Some protein surfaces offer a binder one clear greasy pocket. The surface considered here, on RNA polymerase subunit sigma-24 from an unclassified member of the Lentisphaerota, offers a patchwork instead. It is built mostly from helices, and its leucines, isoleucine, alanines and tyrosines are interspersed with lysines, arginines and a few acids. Sigma factors guide bacterial RNA polymerase to promoters. A binder for this site has to cover the oily patches without stranding the charges between them, so each of its positions faces a slightly different chemical demand.

Target sequence: MTNTGDKQNAGKIAAFDALVSEYEGVLLRYVTRIVMRHDAAQDIVQDSFIKLFNNWEGELHPSPEISSWLYRVAHNCAVDHLRKETRRNLLHHRQAEERDEFTPPNRGEDFRLNESAEKAAAALHKLSLRDQQLIILKIYEEKSYKEISEITGLSVSNVGYILHFALKKLAEELKKSSAI

The binder was a 70-residue miniprotein that met the target through its second and third helices.

Starting binder sequence: VRALRRRYERLERRGASSAEIIPLVIDVLDAHDEAERRGDPEEAAEAFELLDQALTLLQRAVRREEEAAQ

Predicted structure:
Amino acid sequence: MTNTGDKQNAGKIAAFDALVSEYEGVLLRYVTRIVMRHDAAQDIVQDSFIKLFNNWEGELHPSPEISSWLYRVAHNCAVDHLRKETRRNLLHHRQAEERDEFTPPNRGEDFRLNESAEKAAAALHKLSLRDQQLIILKIYEEKSYKEISEITGLSVSNVGYILHFALKKLAEELKKSSAI
Amino acid sequence: VRALRRRYERLERRGASSAEIIPLVIDVLDAHDEAERRGDPEEAAEAFELLDQALTLLQRAVRREEEAAQ
């Protein structure tokens, strides 16, 4: 009855489920810091794993190569999402502003207990997406310069150079919020 | 750079918060810029090494704070 080809798929699905368990939480945290919307971040992470399942030709197990690939694809999806949101917001500016007054109450209050983390997140979002990416990968995701190079396609020296200036911009934004 | 390294060591020893470490990172960044502007490659390298250490310390503090918030 028809399931001889499904032996390969069953093994692939089991390996894939283990990969999702390994990376989903960290990838969701990463994407959420960029897009600021949990529902959008969940969709982006799901799409990234679907692309991995469909396009990865090697074994599906935790590796530096899969990790870098997932971060790169998730970032590209996040950028595409933000570009679509920018266009959508321009077309529906009045409606978006009315909905923007509704703020989920639980998210901000936990981070108010940690004032320095909240100020850093606000300052971070004033920077370009490239600067945000490098700071998030280095500080929050604790990636090495080499790992960031693999994720971004930048040389290791360019990663260091851009990160240095991104941190200075972040520091300037933090000074603004402290000085009131 | 030497005073900033002592500040780093103090913050590391007491398990300082990210809020306490961020001013150090800023001051080390400023020291590195000054050494680069002066054309002092040895001091610039020392400041860059301290910057990497301060960023690692910041990473640890952020991780502790996020874990405590869960």

In the starting model, binder residues I26, L29, L55, L58 and V62 covered nonpolar parts of the site, while D33, R63 and E66 paired with target residues K168, E142 and R33. Each round below made one edit to the working design, the best version so far. Both the structures and the verdicts on binding were computed; nothing here was measured, and whether any of these designs truly binds is unknown.

The first round's edit was L58D, in the binder's third helix. Per the model, L58D probably lowered affinity for the target by a wide margin, and the starting sequence stayed the working design. L58 had rested against target residue I139. With D58, the model settled on no reliable placement. A likely reason is that a charged carboxylate is a poor partner for an isoleucine side chain.

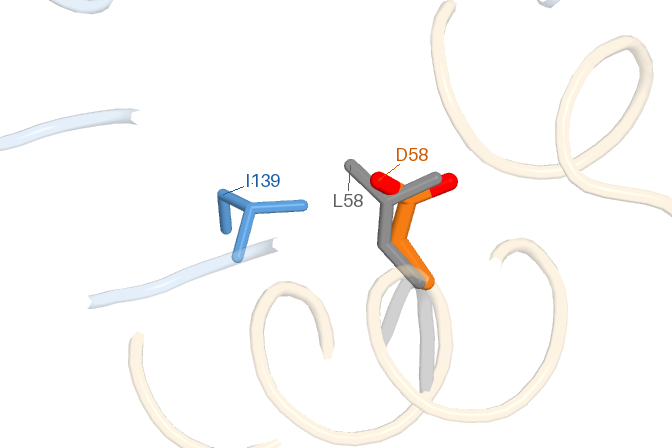
L58D beside target residue I139, with the old side chain gray, the new one orange and the target blue, the variant being laid onto the earlier design's pose. In every panel, a dashed line is a polar contact in that particular model; the description keeps to bonds found in a majority of the models.

The next edit was E66N, near the end of the same helix. The predicted consequence of E66N was much weakened binding, so the edit was dropped. E66 had formed a salt bridge with target residue R33, and no trustworthy pose emerged for N66. Asparagine is polar but uncharged, so the loss of attraction to the arginine probably mattered.

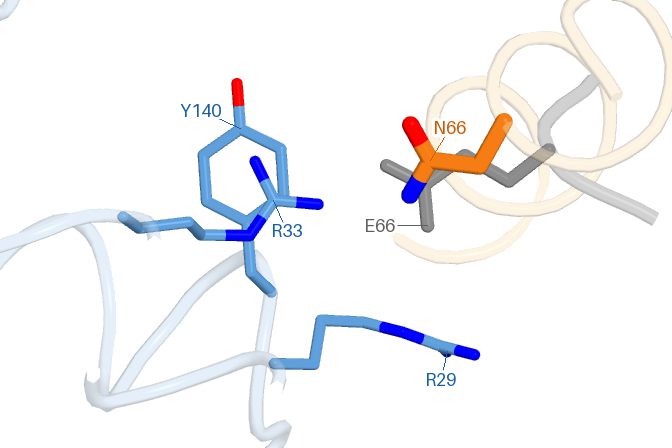
E66N, shown with target residues R29, R33 and Y140.

A19H followed, near the start of the binder's second helix. Adding A19H to the binder was expected to make binding weaker, and the working design did not change. A19 had only a light contact with target residue S116, and the model gave no dependable position for H19. The small loss of contact does not explain the result by itself; the much larger histidine may have been hard to fit.

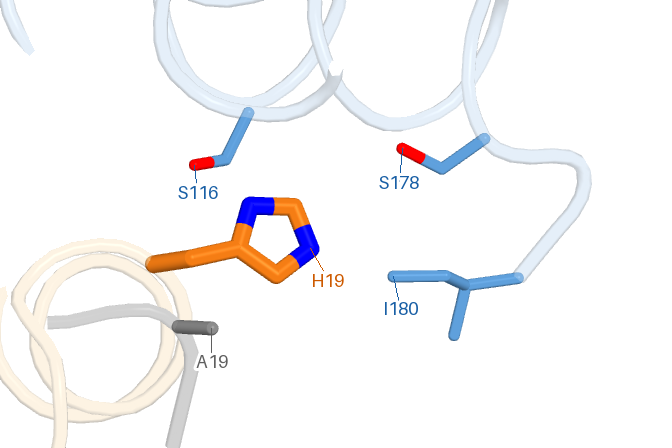
A19H, shown with target residues S116, S178 and I180.

The fourth round tried D30N, in the middle of the second helix. In the D30N variant, recognition of the target was predicted to be far poorer, and D30 was kept. This aspartate made only marginal contact with target residue K168, and the pose of N30 was too uncertain to interpret. Removing a negative charge near a lysine could have cost some attraction, though so slight a contact does not fully account for so large a drop.

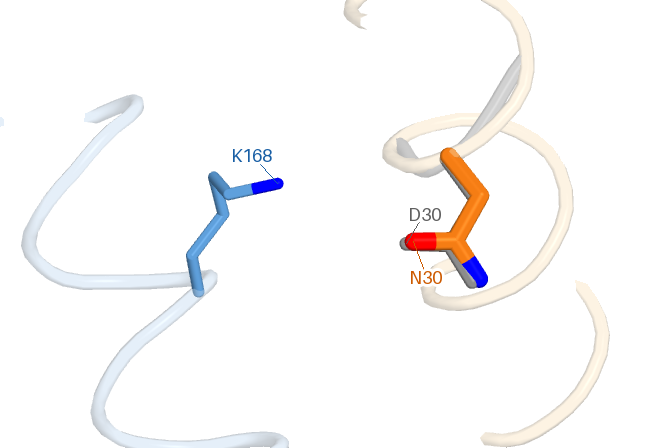
D30N beside target residue K168, with the variant laid onto the earlier design's pose.

One turn earlier in that helix, the edit was I26F. Per the model, I26F probably lowered affinity for the target, and the working design was still the starting sequence. I26 had sat against target residue A171. F26 is nonpolar too, but the model could not place it with confidence. The greater bulk of the aromatic ring is a plausible cause, since greasiness was retained.

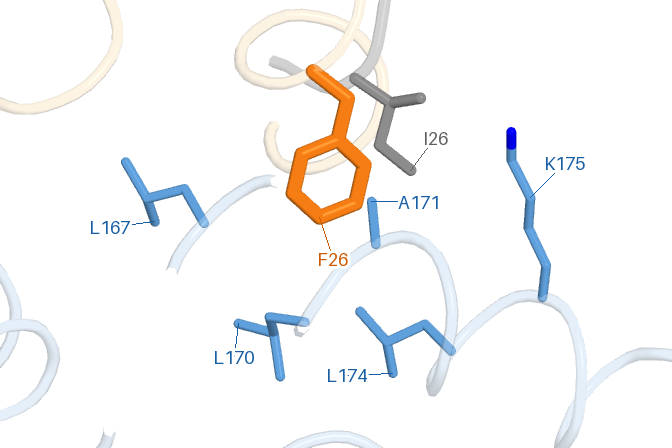
I26F, shown with target residues L167, L170, A171, L174 and K175.

L29M came next, also in the second helix. The predicted consequence of L29M was greatly strengthened binding, and the edit was carried forward into a new working design. L29 had touched target residues H164, L167 and K168. M29 kept the first two and exchanged the lysine for L163. Methionine's long, flexible, nonpolar side chain may have suited this largely oily stretch better than leucine's branched one.

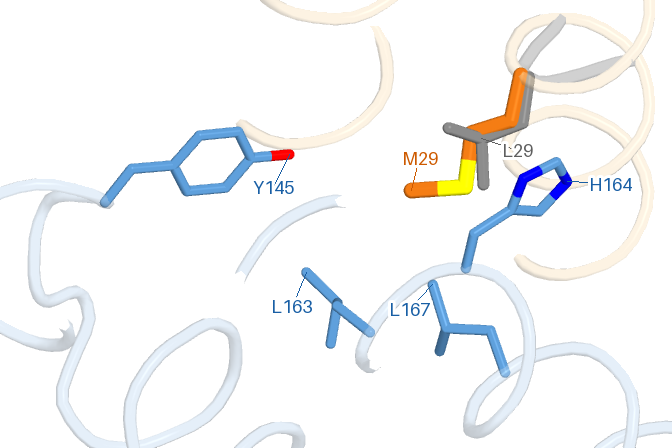
L29M, shown with target residues Y145, L163, H164 and L167, the old binder being laid onto the new pose.

With M29 in place, attention moved to the third helix and Q59R. Adding Q59R to the binder was expected to make binding much weaker, so Q59 stayed. The glutamine side chain had hydrogen-bonded to the backbone of target residue K138 while lying against I139 and E142. R59 kept both neighbors and gained a salt bridge with E142, but the hydrogen bond to K138 was gone. Elsewhere, binder residue I22 gained contact with L170, and V62 lost I139. The new salt bridge apparently did not repay the loss of glutamine's hydrogen bond.

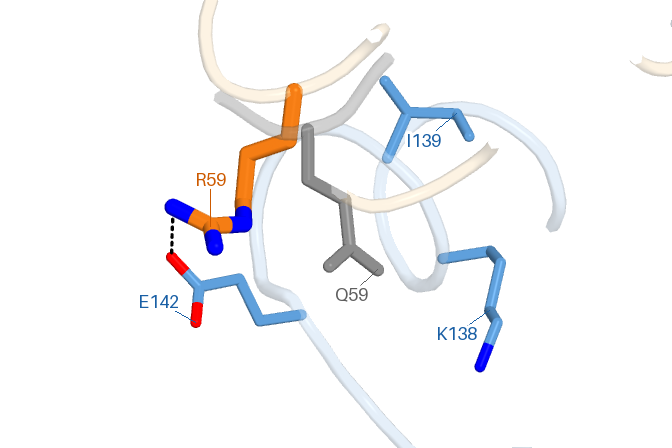
Q59R, shown with target residues K138, I139 and E142.

The same position was then given the opposite charge, with Q59E. In the Q59E variant, recognition of the target was predicted to be far poorer, and the working design with M29 stood. Glutamate is close to glutamine in size, yet the model found no convincing pose for E59, so the hydrogen bond to K138's backbone could not be counted on. A negative charge near target residue E142 may have added repulsion.

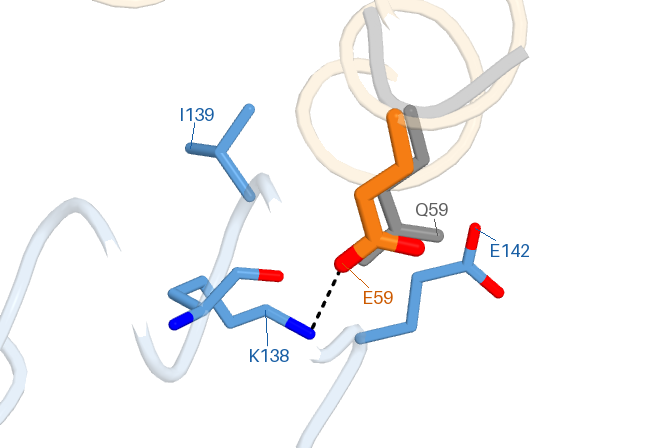
Q59E, shown with target residues K138, I139 and E142.

L55E replaced a leucine one turn earlier in the third helix. Per the model, L55E probably boosted affinity for the target, and it joined L29M in the working design. In that design L55 had only grazed target residues K138, I139 and Y145. E55 formed a salt bridge with K138 and a hydrogen bond with Y145, and lay against both. A charged side chain that can pair with a lysine likely made more of this spot than a loosely placed leucine.

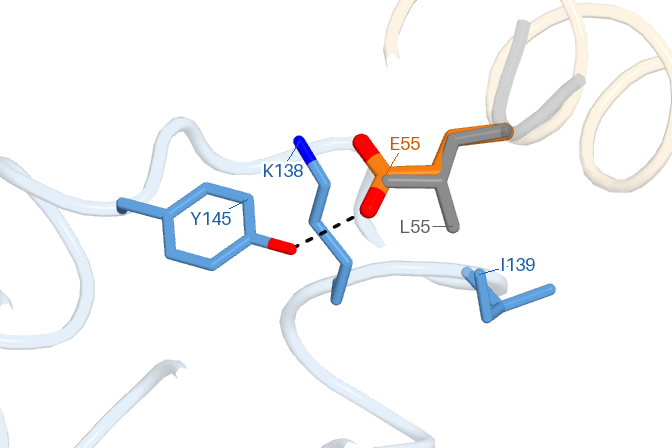
L55E, shown with target residues K138, I139 and Y145.

The tenth round returned to the second helix with I26V. The predicted consequence of I26V was preserved binding; with no gain to keep, I26 remained. In the working design I26 now lay against target residues L167 and K168, and V26 held both. Binder residue I22 also picked up a contact with A171. Valine is slightly smaller but equally nonpolar, which probably explains why so little changed.

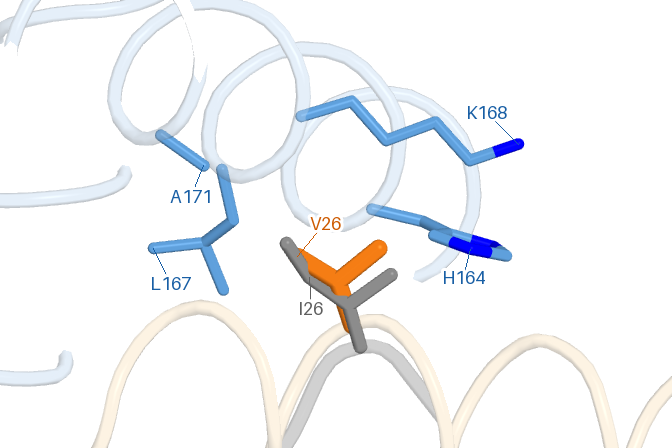
I26V, shown with target residues H164, L167, K168 and A171.

S17I changed the loop just ahead of the second helix. Adding S17I to the binder was expected to make binding tighter, and the working design now carried L29M, L55E and S17I. S17 had no lasting contact with the target, whereas I17 settled against R112 and S116. Binder residue E65, in the third helix, also gained contacts with L113 and S116, including a hydrogen bond to S116. The larger nonpolar side chain probably helped by covering surface that serine had left alone, though the changes around E65 may have contributed.

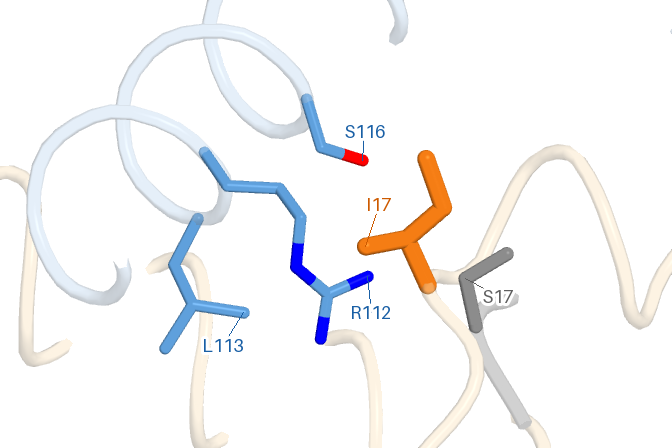
S17I, shown with target residues R112, L113 and S116.

Position 59 was revisited with an aromatic residue, in Q59F. In the Q59F variant, recognition of the target was predicted to be poorer, and glutamine was retained. F59 lay against target residues Y140 and E142, giving up I139 and the hydrogen bond to K138's backbone. Two neighbors suffered as well: V62 lost its contact with I139, and R63 lost its salt bridge with E142. Phenylalanine's side chain cannot supply glutamine's hydrogen bond, which likely accounts for part of the decline.

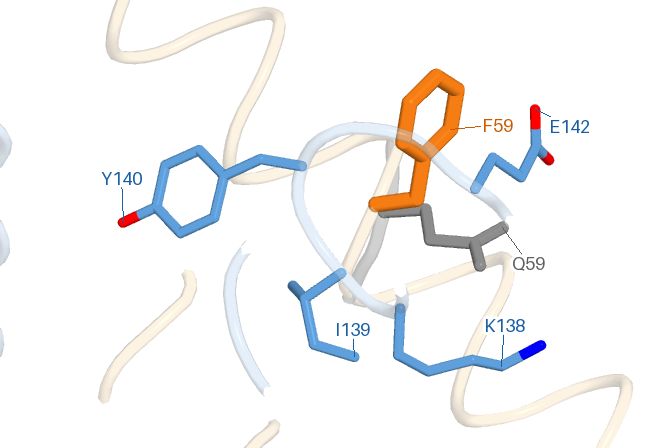
Q59F, shown with target residues K138, I139, Y140 and E142.

R64V swapped a charged residue for a nonpolar one further along the third helix. Per the model, R64V probably did not alter affinity for the target, and the working design was left as it was. Both R64 and V64 merely brushed target residue L113. Binder residue E65 lost a contact with A117, without a noticeable predicted penalty. A side chain with so little contact probably had little to lose.

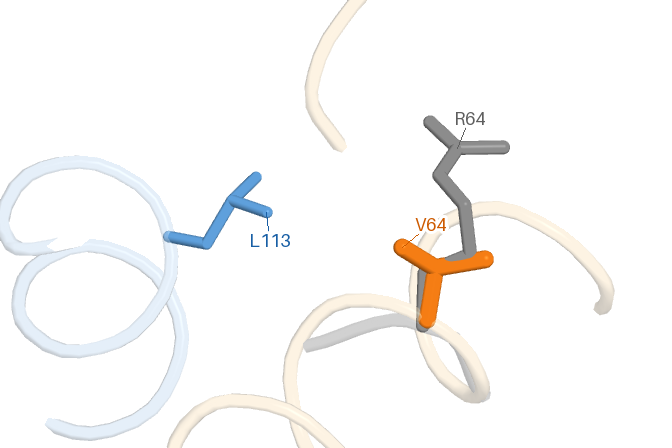
R64V, shown with target residue L113.

Position 26 was tested again, this time with I26R. The predicted consequence of I26R was severely weakened binding, so isoleucine stayed. I26 had contacted target residues L167 and K168, while R26 had no pose the model could support. Arginine is both charged and long, a probable mismatch for a leucine and a lysine that would repel its charge.

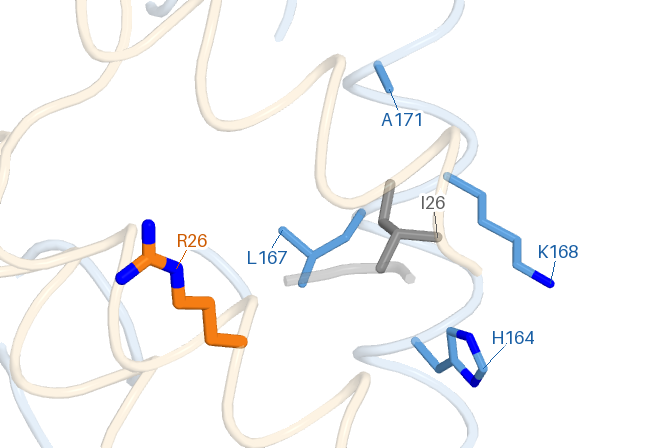
I26R, shown with target residues H164, L167, K168 and A171, the variant being laid onto the earlier design's pose.

Q59M offered position 59 a flexible, uncharged side chain. Adding Q59M to the binder was expected to make binding weaker, and Q59 was kept once more. M59 preserved the contacts with target residues I139 and E142 but not the hydrogen bond to K138's backbone. Because the other neighbors were retained, the missing hydrogen bond is the most likely reason for the loss.

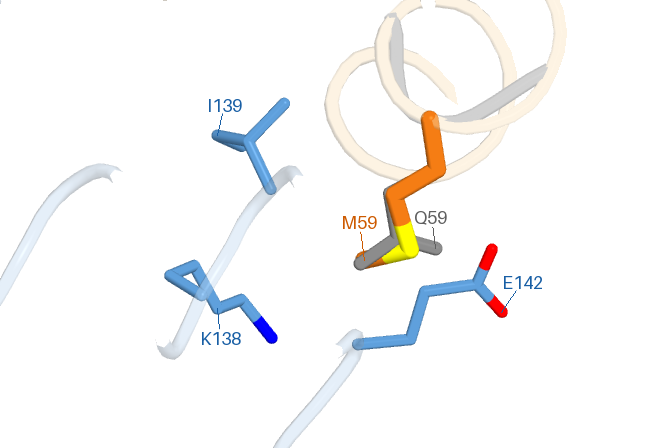
Q59M, shown with target residues K138, I139 and E142.

D33S altered a residue toward the end of the second helix. In the D33S variant, recognition of the target was predicted to be intact, and the edit was not adopted. D33 had paired with target residue K168 in the starting model, but in the working design it had only a faint contact with H164. S33 had no stable contact at all. With so little interaction left to remove, a neutral outcome is unsurprising.

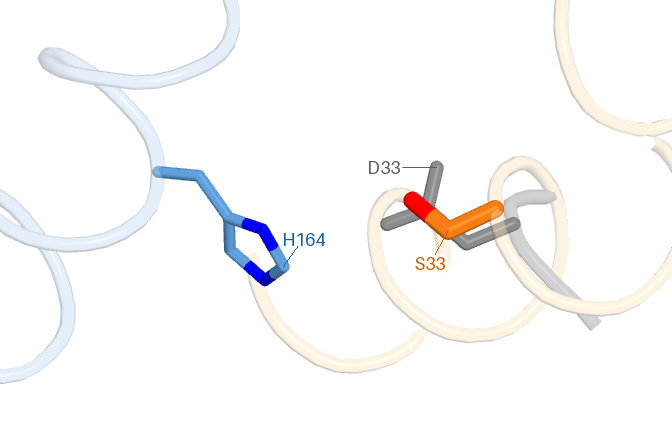
D33S, shown with target residue H164.

D33H placed a larger, aromatic side chain at the same position. Per the model, D33H probably did not alter affinity for the target, and D33 stayed in the working design. Like serine, H33 formed no lasting contact, and the slight touch on target residue H164 disappeared. The extra size seems to have found nothing useful to meet here.

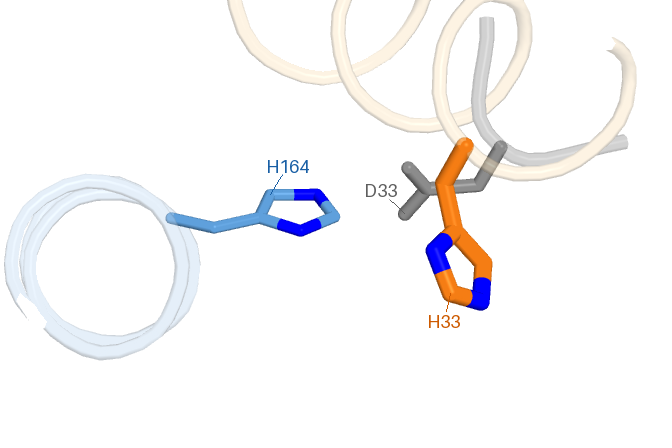
D33H, shown with target residue H164.

S18V, at the start of the second helix, exchanged a polar side chain for a nonpolar one. The predicted consequence of S18V was preserved binding, and S18 was retained. S18 had hydrogen-bonded to target residue S116; V18 only skimmed S116 and A120. Binder residue R64 gained contact with L113, while E65 lost its packing against S116. These modest gains and losses may have offset one another, although the contacts cannot show that they did.

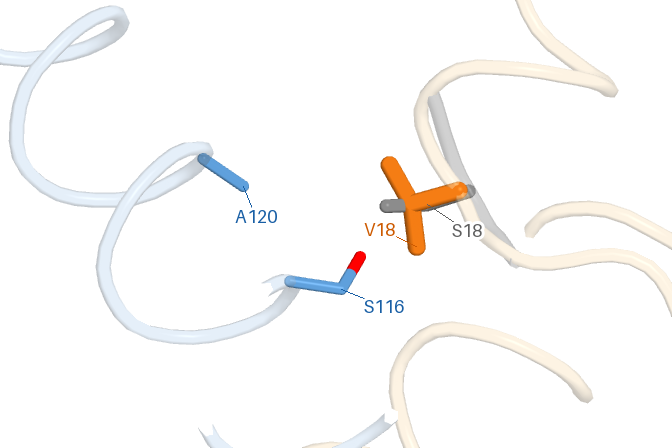
S18V, shown with target residues S116 and A120.

The best design overall was therefore the one carrying L29M, L55E and S17I, predicted to bind far better than the starting sequence.

Final binder sequence: VRALRRRYERLERRGAISAEIIPLVIDVMDAHDEAERRGDPEEAAEAFELLDQAETLLQRAVRREEEAAQ

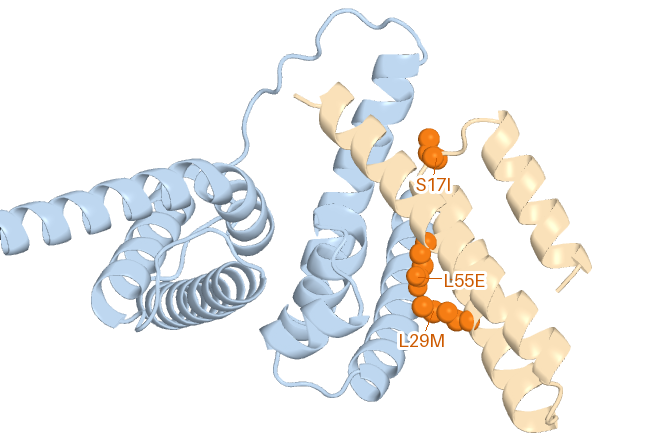
The whole final complex, with the target pale blue, the binder pale orange and the side chains that differ from the start shown as orange spheres.

What this target wants, as far as the predictions go, is a binder that matches its patchwork residue by residue. Along the second helix, they favor a medium-sized aliphatic side chain at position 26, facing target residues L167 and K168: isoleucine and valine were equivalent, phenylalanine was worse and arginine far worse. At 29, methionine was strongly preferred to leucine beside L163, H164 and L167. Aspartate is the safer choice at 30, where the final model shows it paired with K168 and hydrogen-bonded to H164; asparagine fared far worse, though it was tested before that arrangement appeared.

Along the third helix, the predictions favor glutamate at 55, where it can pair with K138 and reach Y145, and leucine rather than aspartate at 58, against I139. Glutamine at 59 looks hard to replace. Arginine, glutamate, phenylalanine and methionine all lowered predicted affinity, most severely when charged, and none showed glutamine's hydrogen bond to K138's backbone. An acid at 66 suits R33 better than neutral asparagine.

Near the start of the second helix, isoleucine at 17 was preferred to serine beside R112 and S116, while histidine at 19 was best avoided. Positions 18, 33 and 64 tolerated the edits tried, so they offer room for other needs. The main things to avoid are charge against the oily patches, excess bulk at 26, and the surrender of a well-placed polar contact for a merely plausible new one.